The target is the mannose-specific EIIAB component of a Bacillota phosphotransferase system, possibly just one domain of it: MKKILIATHGNLASGAKSTLEFLVGNIVDITCIDAYVDPDENLIDILENYFSKIDADDEVIVFTDIKGGSVNQKIIQYIMKPNIFLITGFNLPILLELAIMDKKITVENLEEMIDICKNQLELIKIDMKRESDDDFLE

The starting binder is a nanobody, numbered sequentially along its chain: EVQLVESGGGQVETGGSLRLSCQASGSVSEIKYMAWFRQRPGKEREFVATIFAAIGYTTYGSSVKGRFTISRDNAKSTVYLQMNSLKPEDTAVYYCYARMQYSESWGQGTQVTVSS

In silico complex, binder last:
Amino acid sequence: MKKILIATHGNLASGAKSTLEFLVGNIVDITCIDAYVDPDENLIDILENYFSKIDADDEVIVFTDIKGGSVNQKIIQYIMKPNIFLITGFNLPILLELAIMDKKITVENLEEMIDICKNQLELIKIDMKRESDDDFLE
Amino acid sequence: EVQLVESGGGQVETGGSLRLSCQASGSVSEIKYMAWFRQRPGKEREFVATIFAAIGYTTYGSSVKGRFTISRDNAKSTVYLQMNSLKPEDTAVYYCYARMQYSESWGQGTQVTVSS
């Protein structure tokens, strides 16, 4: 079964889950971890509990906010299993694509999808060249 | 509940174009996204294209990107698949799909045949 875990510093994970479900409906099992929001929560214990329930037949895609951040670092140990994939620095396009993806997850198709989706992080520019600006002055 | 009716399939030569239509009816305001899938002879069903209702973002399968375009006409509750530069490997039954919050609907499919 395909499962998605979103784990971030602060409430980014729950916001991302909320937005994703708003856009695609409830089509995939999404768990969010808003790390360090509740000072009484232990992130290591939460992660151990989550991954203890993962079967070998599951396909788990894990998203973290920042490469090398403490959330990312604590999750790295779990990608030793071949059915768990870790993507960091996510944007809304990669969340959408992988939520609706209908085929088996492989390293090759993840790398292809990431390459496509990272190009959606883009500085939007306005064409400053005005070919006929003086023509509308009569 | 949402019902889907496809049209526009048929036979076309390699390099040609076709435009598929999918008209949605019923609880169309509940649709989160619409998509096209296809099933080629002897193959499993595969993803072709998606358009997300709220934001209009589109996604494509790698085999059709650059050749196919998904679009919509909200006034007619209709989604289109413009298929250009068709190849024999595009021969398939094409299915319209709609996702709601907790359910989904499939059309009955329309045959596209690309001859050499």

The site combines hydrophobic target residues (F22, L23, V24, I27, L96, I100) with polar N26, E97 and D102. All three binder CDRs reach it, and framework R45 forms a salt bridge with target D102. Every structure and outcome here is a model's prediction, untested by experiment. Each variant is built on and compared with the current lead, initially the starting binder.

Problem: Binder R99, in CDR3, rests against target I27. Is this binder improved by R99L?

Solution: It appears not; predicted binding worsens sharply, and the model cannot place the variant reliably. Leucine might seem a natural partner for isoleucine, but this position may need arginine's reach or polar tip.

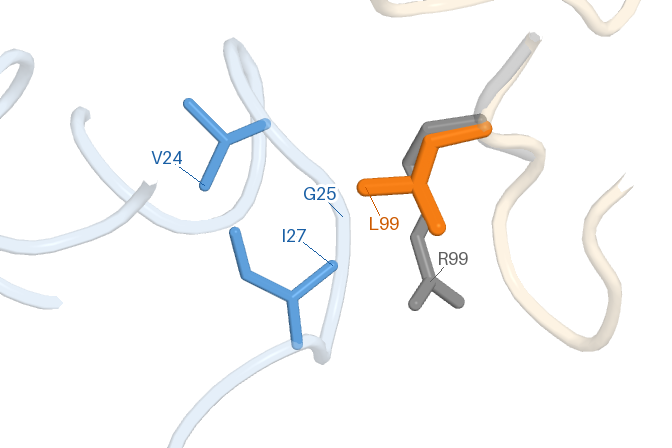
R99L overlaid on the lead's pose near target V24, G25 and I27, with the old side chain gray, the new one orange and target residues blue. Dashes in these pictures mark polar contacts in a single prediction; the text counts only contacts that most of the models share.

Problem: Binder Y33, in CDR1, lies against target V24, I27 and I100, while Y102, in CDR3, touches target N26. Does Y33G/Y102V improve complementarity at the interface?

Solution: No, modelled binding is much worse, and no dependable pose emerges. Glycine probably leaves a gap over the hydrophobic patch, although the two changes cannot be separated.

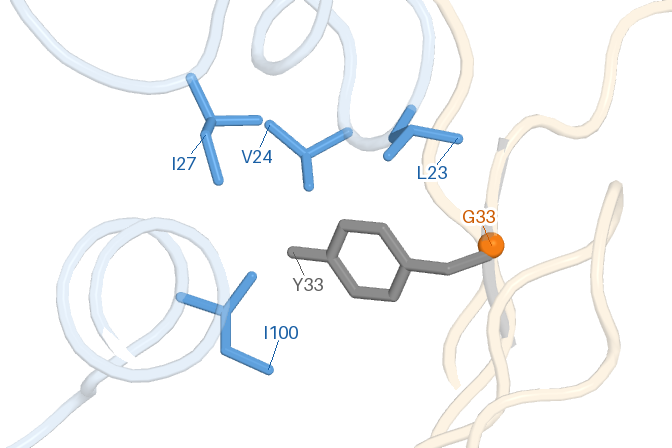
Y33G overlaid on the lead's pose, with target L23, V24, I27 and I100.

Problem: Evaluate the effect on affinity of R99M, which replaces the binder arginine lying against target I27.

Solution: Predicted affinity decreases. M99 still meets I27, so that contact alone does not explain the result. A flexible chain may fit better than branched leucine, yet both lack a polar end.

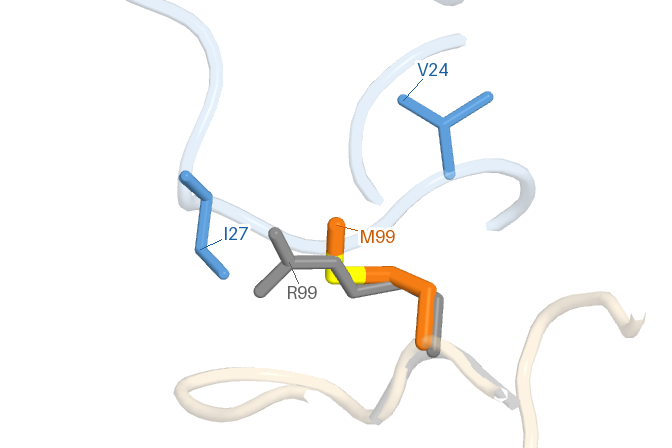
R99M beside target V24 and I27.

Problem: Binder Y57, in CDR2, leans on target L96. With Y57L, would the binder hold the target more firmly?

Solution: No, far less firmly, by prediction. L57 only grazes target L96 and Q120. Leucine is hydrophobic but probably too short to cover the surface the ring reaches.

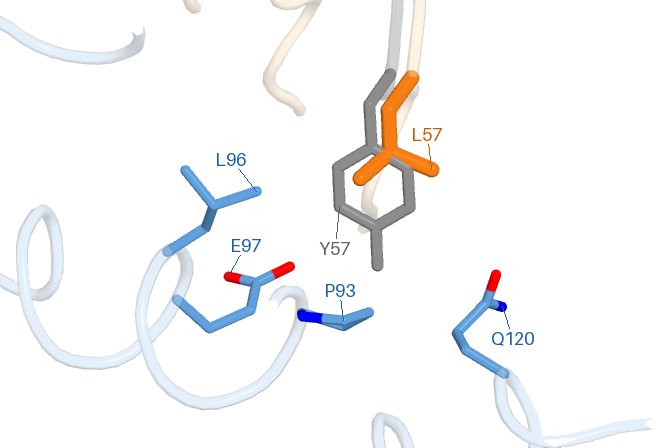
Y57L among target P93, L96, E97 and Q120.

Problem: Is this binder improved by Y33R, which replaces the ring covering target V24, I27 and I100?

Solution: It appears not; computed binding worsens. R33 keeps only the I100 contact, and new hydrogen bonds from binder Y57 and T59 to target E97 do not compensate. A slender, charged side chain likely covers this hydrophobic patch poorly.

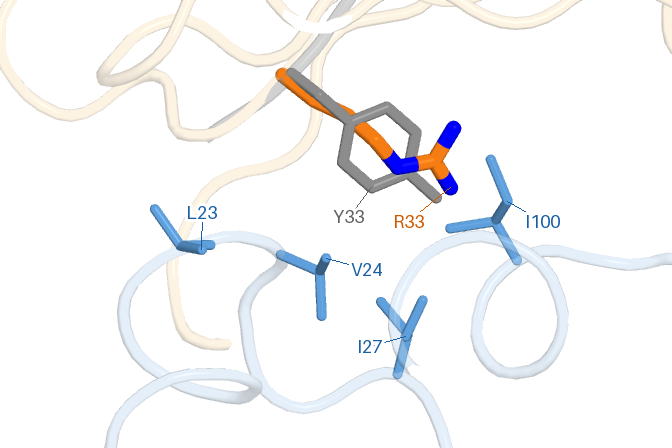
Y33R facing target L23, V24, I27 and I100.

Problem: Binder Y33 covers target V24, I27 and I100, A54 in CDR2 brushes target F22 and L23, and Y102 meets target N26. Does Y33A/A54V/Y102Q improve complementarity?

Solution: No, predicted binding falls steeply, and the binding mode is uncertain. Losing the ring at 33 is a plausible cause, though either accompanying change could contribute.

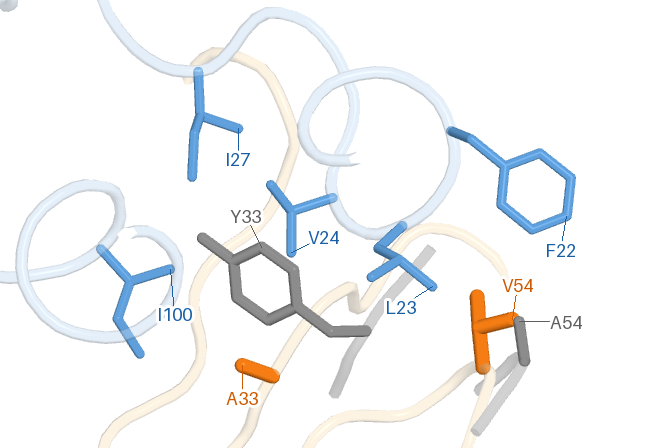
Y33A/A54V with target F22, L23, V24, I27 and I100.

Problem: Binder Y33 and F52, the latter in CDR2, share target V24 and I100. F52 also reaches target L96, while Y33 and R99 touch target I27. Evaluate the effect of Y33S/F52Y/R99G on affinity.

Solution: Expected affinity decreases greatly, with no trustworthy pose. Serine and glycine remove much of the packing surface, and tyrosine may put a hydroxyl in hydrophobic surroundings. No single change can be blamed.

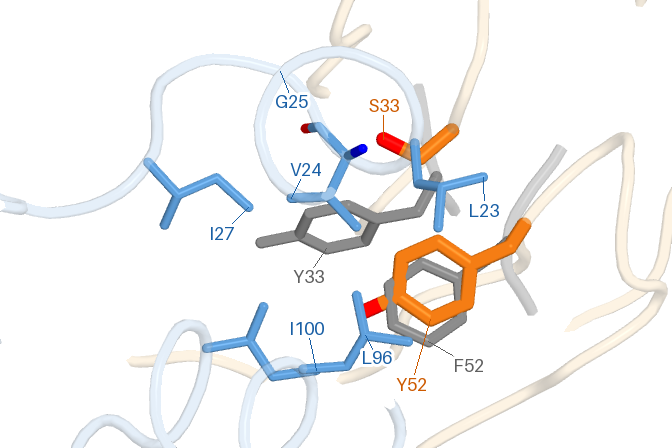
Y33S/F52Y near target L23, V24, G25, I27, L96 and I100.

Problem: Binder I55, in CDR2, contacts target L23, while R99 and Y102 contact target I27 and N26 respectively. With I55V/R99Q/Y102N, would the binder hold on more firmly?

Solution: Yes, more firmly in the model, and this variant becomes the current lead. V55 and Q99 preserve the old contacts, while N102 hydrogen-bonds to target N26. Binder Y57 shifts from target L96 to E97, and both it and T59 hydrogen-bond to that glutamate. Amides may suit this polar edge of the site, but the credit belongs to the changes together.

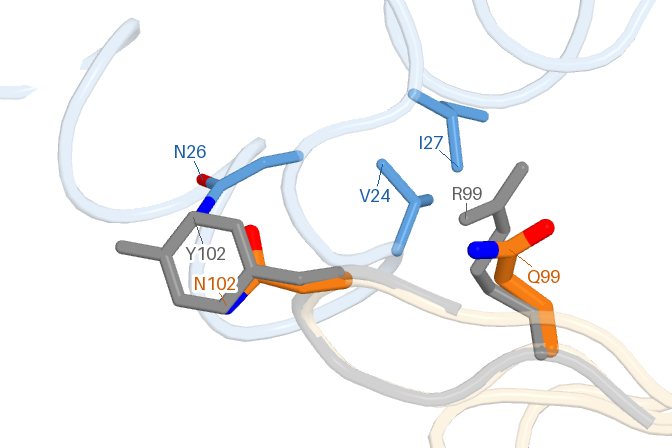
R99Q/Y102N beside target V24, N26 and I27.

Problem: Binder T59, in CDR2, sits against target E97 and hydrogen-bonds to it. Is this binder improved by T59V?

Solution: It appears so; predicted binding strengthens, and the change is kept. V59 gives up the hydrogen bond but touches both E97 and target I100. Elsewhere, binder Q101 gains a hydrogen bond to the target E21 backbone. Exchanging a hydroxyl for a methyl probably extends the hydrophobic contact at little cost, since water competes for exposed hydrogen bonds.

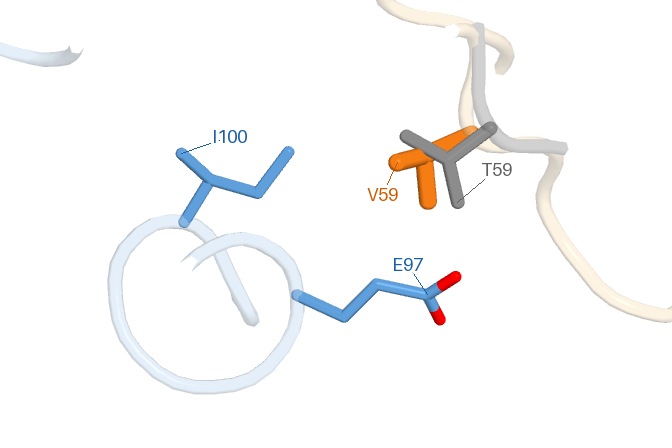
T59V next to target E97 and I100.

Problem: Binder K32, in CDR1, touches target F22 and V24 and hydrogen-bonds to the F22 backbone. Binder F52 covers target V24, L96 and I100. Does K32P/F52L improve complementarity?

Solution: No, computed binding is far worse, and the variant has no reliable placement. Proline cannot donate a hydrogen bond and constrains the loop, while leucine offers less surface than phenylalanine. Either or both could be responsible.

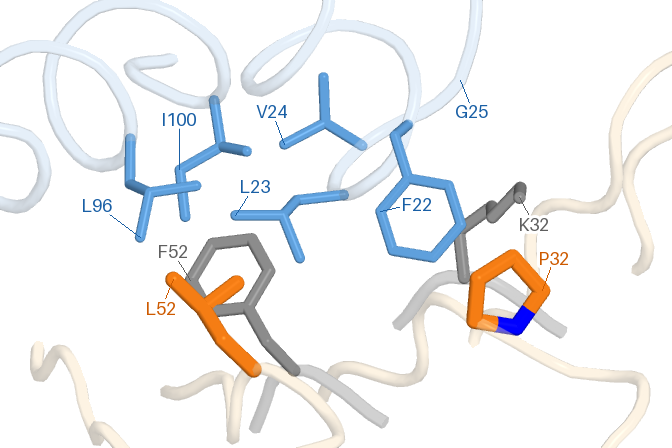
K32P/F52L overlaid on the lead's pose, with target F22, L23, V24, G25, L96 and I100.

Problem: Binder Y33 still spans target V24, I27 and I100, whereas E104, in CDR3, has no lasting target contact. Evaluate the effect of Y33W/E104D on affinity.

Solution: Predicted affinity increases, making this the current lead. W33 retains the packing and adds a hydrogen bond to the target V24 backbone, presumably through its indole NH. D104 likewise has no stable contact, so tryptophan is the likelier source of the gain, although it is not tested alone.

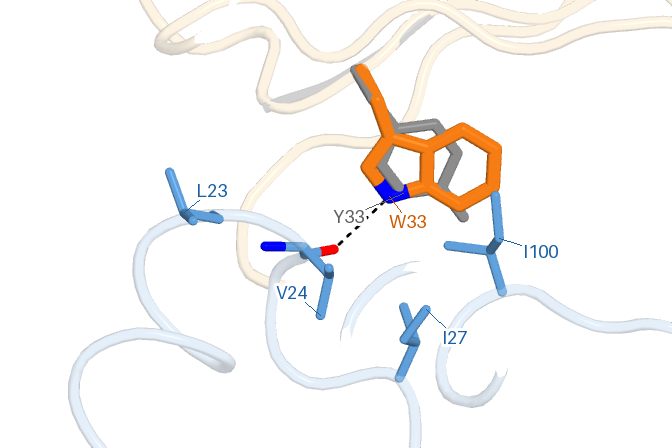
Y33W facing target L23, V24, I27 and I100.

Problem: Binder Y57 now lies across target P93, L96, E97 and Q120 and hydrogen-bonds to E97. With Y57Q, would the binder hold on more firmly?

Solution: No, the modelled hold is much weaker. Q57 keeps only P93, and a new contact between binder F37 and target D102 does not make up the loss. With leucine also faring badly, the position seems to need tyrosine's broad ring, perhaps with its hydroxyl.

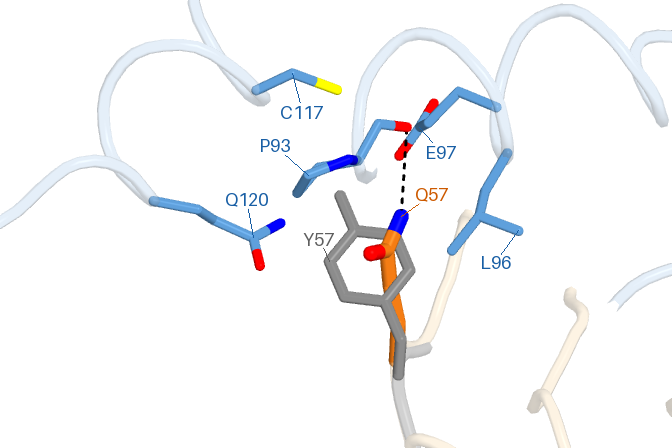
Y57Q among target P93, L96, E97, C117 and Q120.

Problem: Binder W33 covers target V24, I27 and I100 and bonds to the V24 backbone, while Q99 touches target I27. Is this binder improved by W33F/Q99R?

Solution: It appears not; predicted binding worsens. F33 keeps the packing but loses the hydrogen bond. R99 touches I27 and bonds to the target N26 backbone, while binder Q101 loses its bond to target E21. The result fits a useful role for the indole NH, though arginine may share the blame.

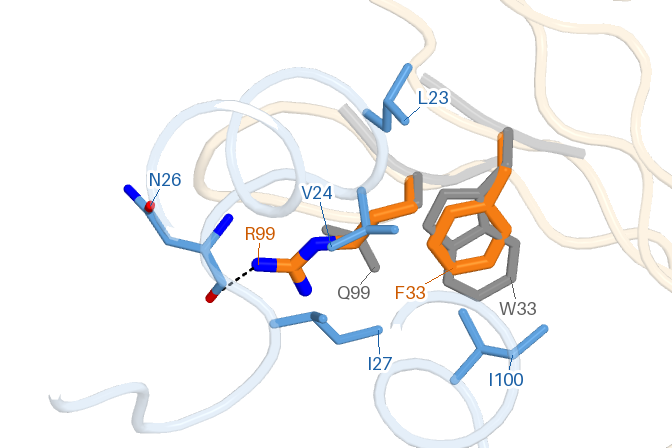
W33F/Q99R near target L23, V24, N26, I27 and I100.

Problem: Binder Y57 contacts target P93, L96, E97 and Q120, and N102 hydrogen-bonds to target N26. Does Y57Q/N102R improve complementarity?

Solution: No, computed binding is much worse. Q57 reaches only P93 and L96, R102 scarcely meets N26, and binder Q101 loses its packing against N26. Y57Q is already very costly alone, so arginine offers no rescue, but its own effect is unclear.

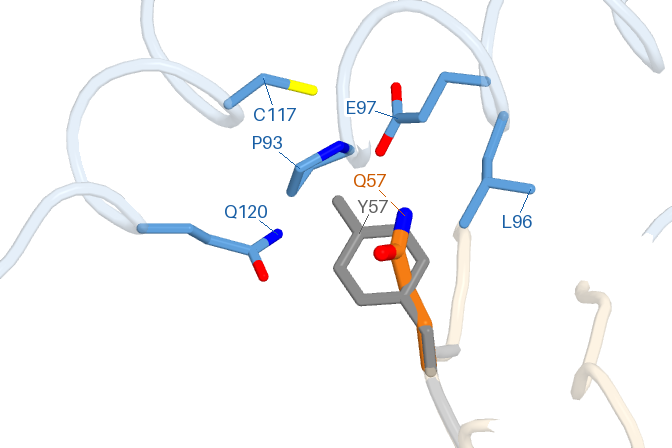
Y57Q with target P93, L96, E97, C117 and Q120.

Problem: Binder F52 rests on target V24, L96 and I100, and Q99 on target I27. Evaluate the effect of F52M/Q99F on affinity.

Solution: Predicted affinity drops sharply, and the pose is uncertain. Methionine may not replace a rigid ring, and phenylalanine repeats the unfavorable pattern of nonpolar residues at 99. Their separate effects are unknown.

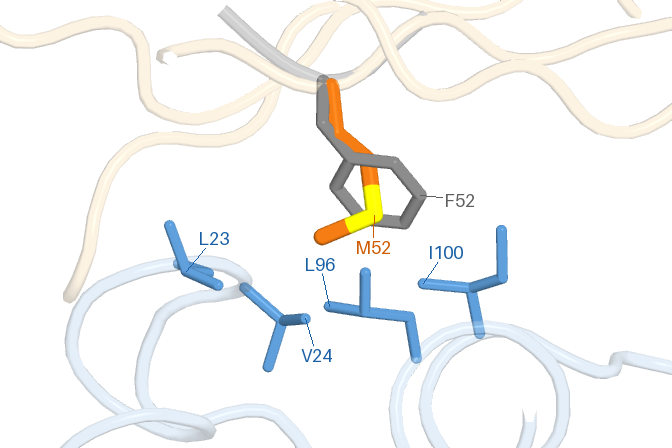
F52M overlaid on the lead's pose, with target L23, V24, L96 and I100.

The best design carries Y33W/I55V/T59V/R99Q/Y102N/E104D, has a confidently modelled interface and is predicted to bind far better than the start: EVQLVESGGGQVETGGSLRLSCQASGSVSEIKWMAWFRQRPGKEREFVATIFAAVGYTVYGSSVKGRFTISRDNAKSTVYLQMNSLKPEDTAVYYCYAQMQNSDSWGQGTQVTVSS

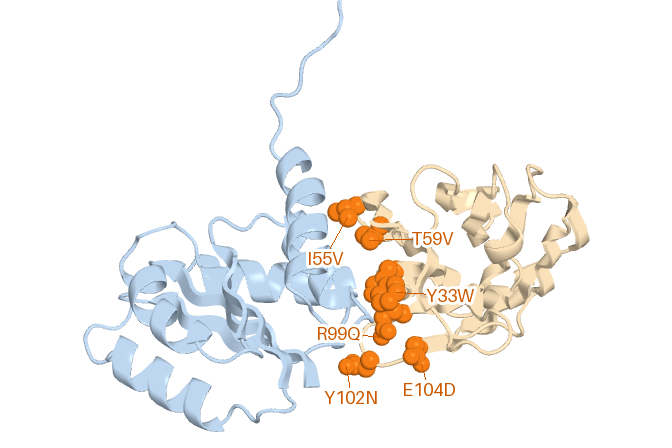
The final complex, with the target pale blue, the binder pale orange and the side chains that differ from the start as orange spheres.

The predictions favor aromatic cover for the target's hydrophobic patch. Binder position 33 does best with tryptophan, which spans target V24, I27 and I100 and bonds to the V24 backbone. Binder Y57 covers a neighboring surface and hydrogen-bonds to target E97. Binder F52 looks worth keeping, although it is only replaced alongside other changes. Around these rings, valine suits binder position 59 beside target I100 and is accommodated at 55 beside target L23.

At the edge, the favored side chains are polar: binder K32 bonds to the target F22 backbone, Q99 lies against target I27, and Q101 and N102 bond to target N26, with Q101 also reaching the target E21 backbone. The starting salt bridge from binder R45 is absent from the best design. The predictions argue against small or charged residues at binder position 33, leucine or glutamine at 57, and nonpolar residues at 99, even though its target neighbor is hydrophobic.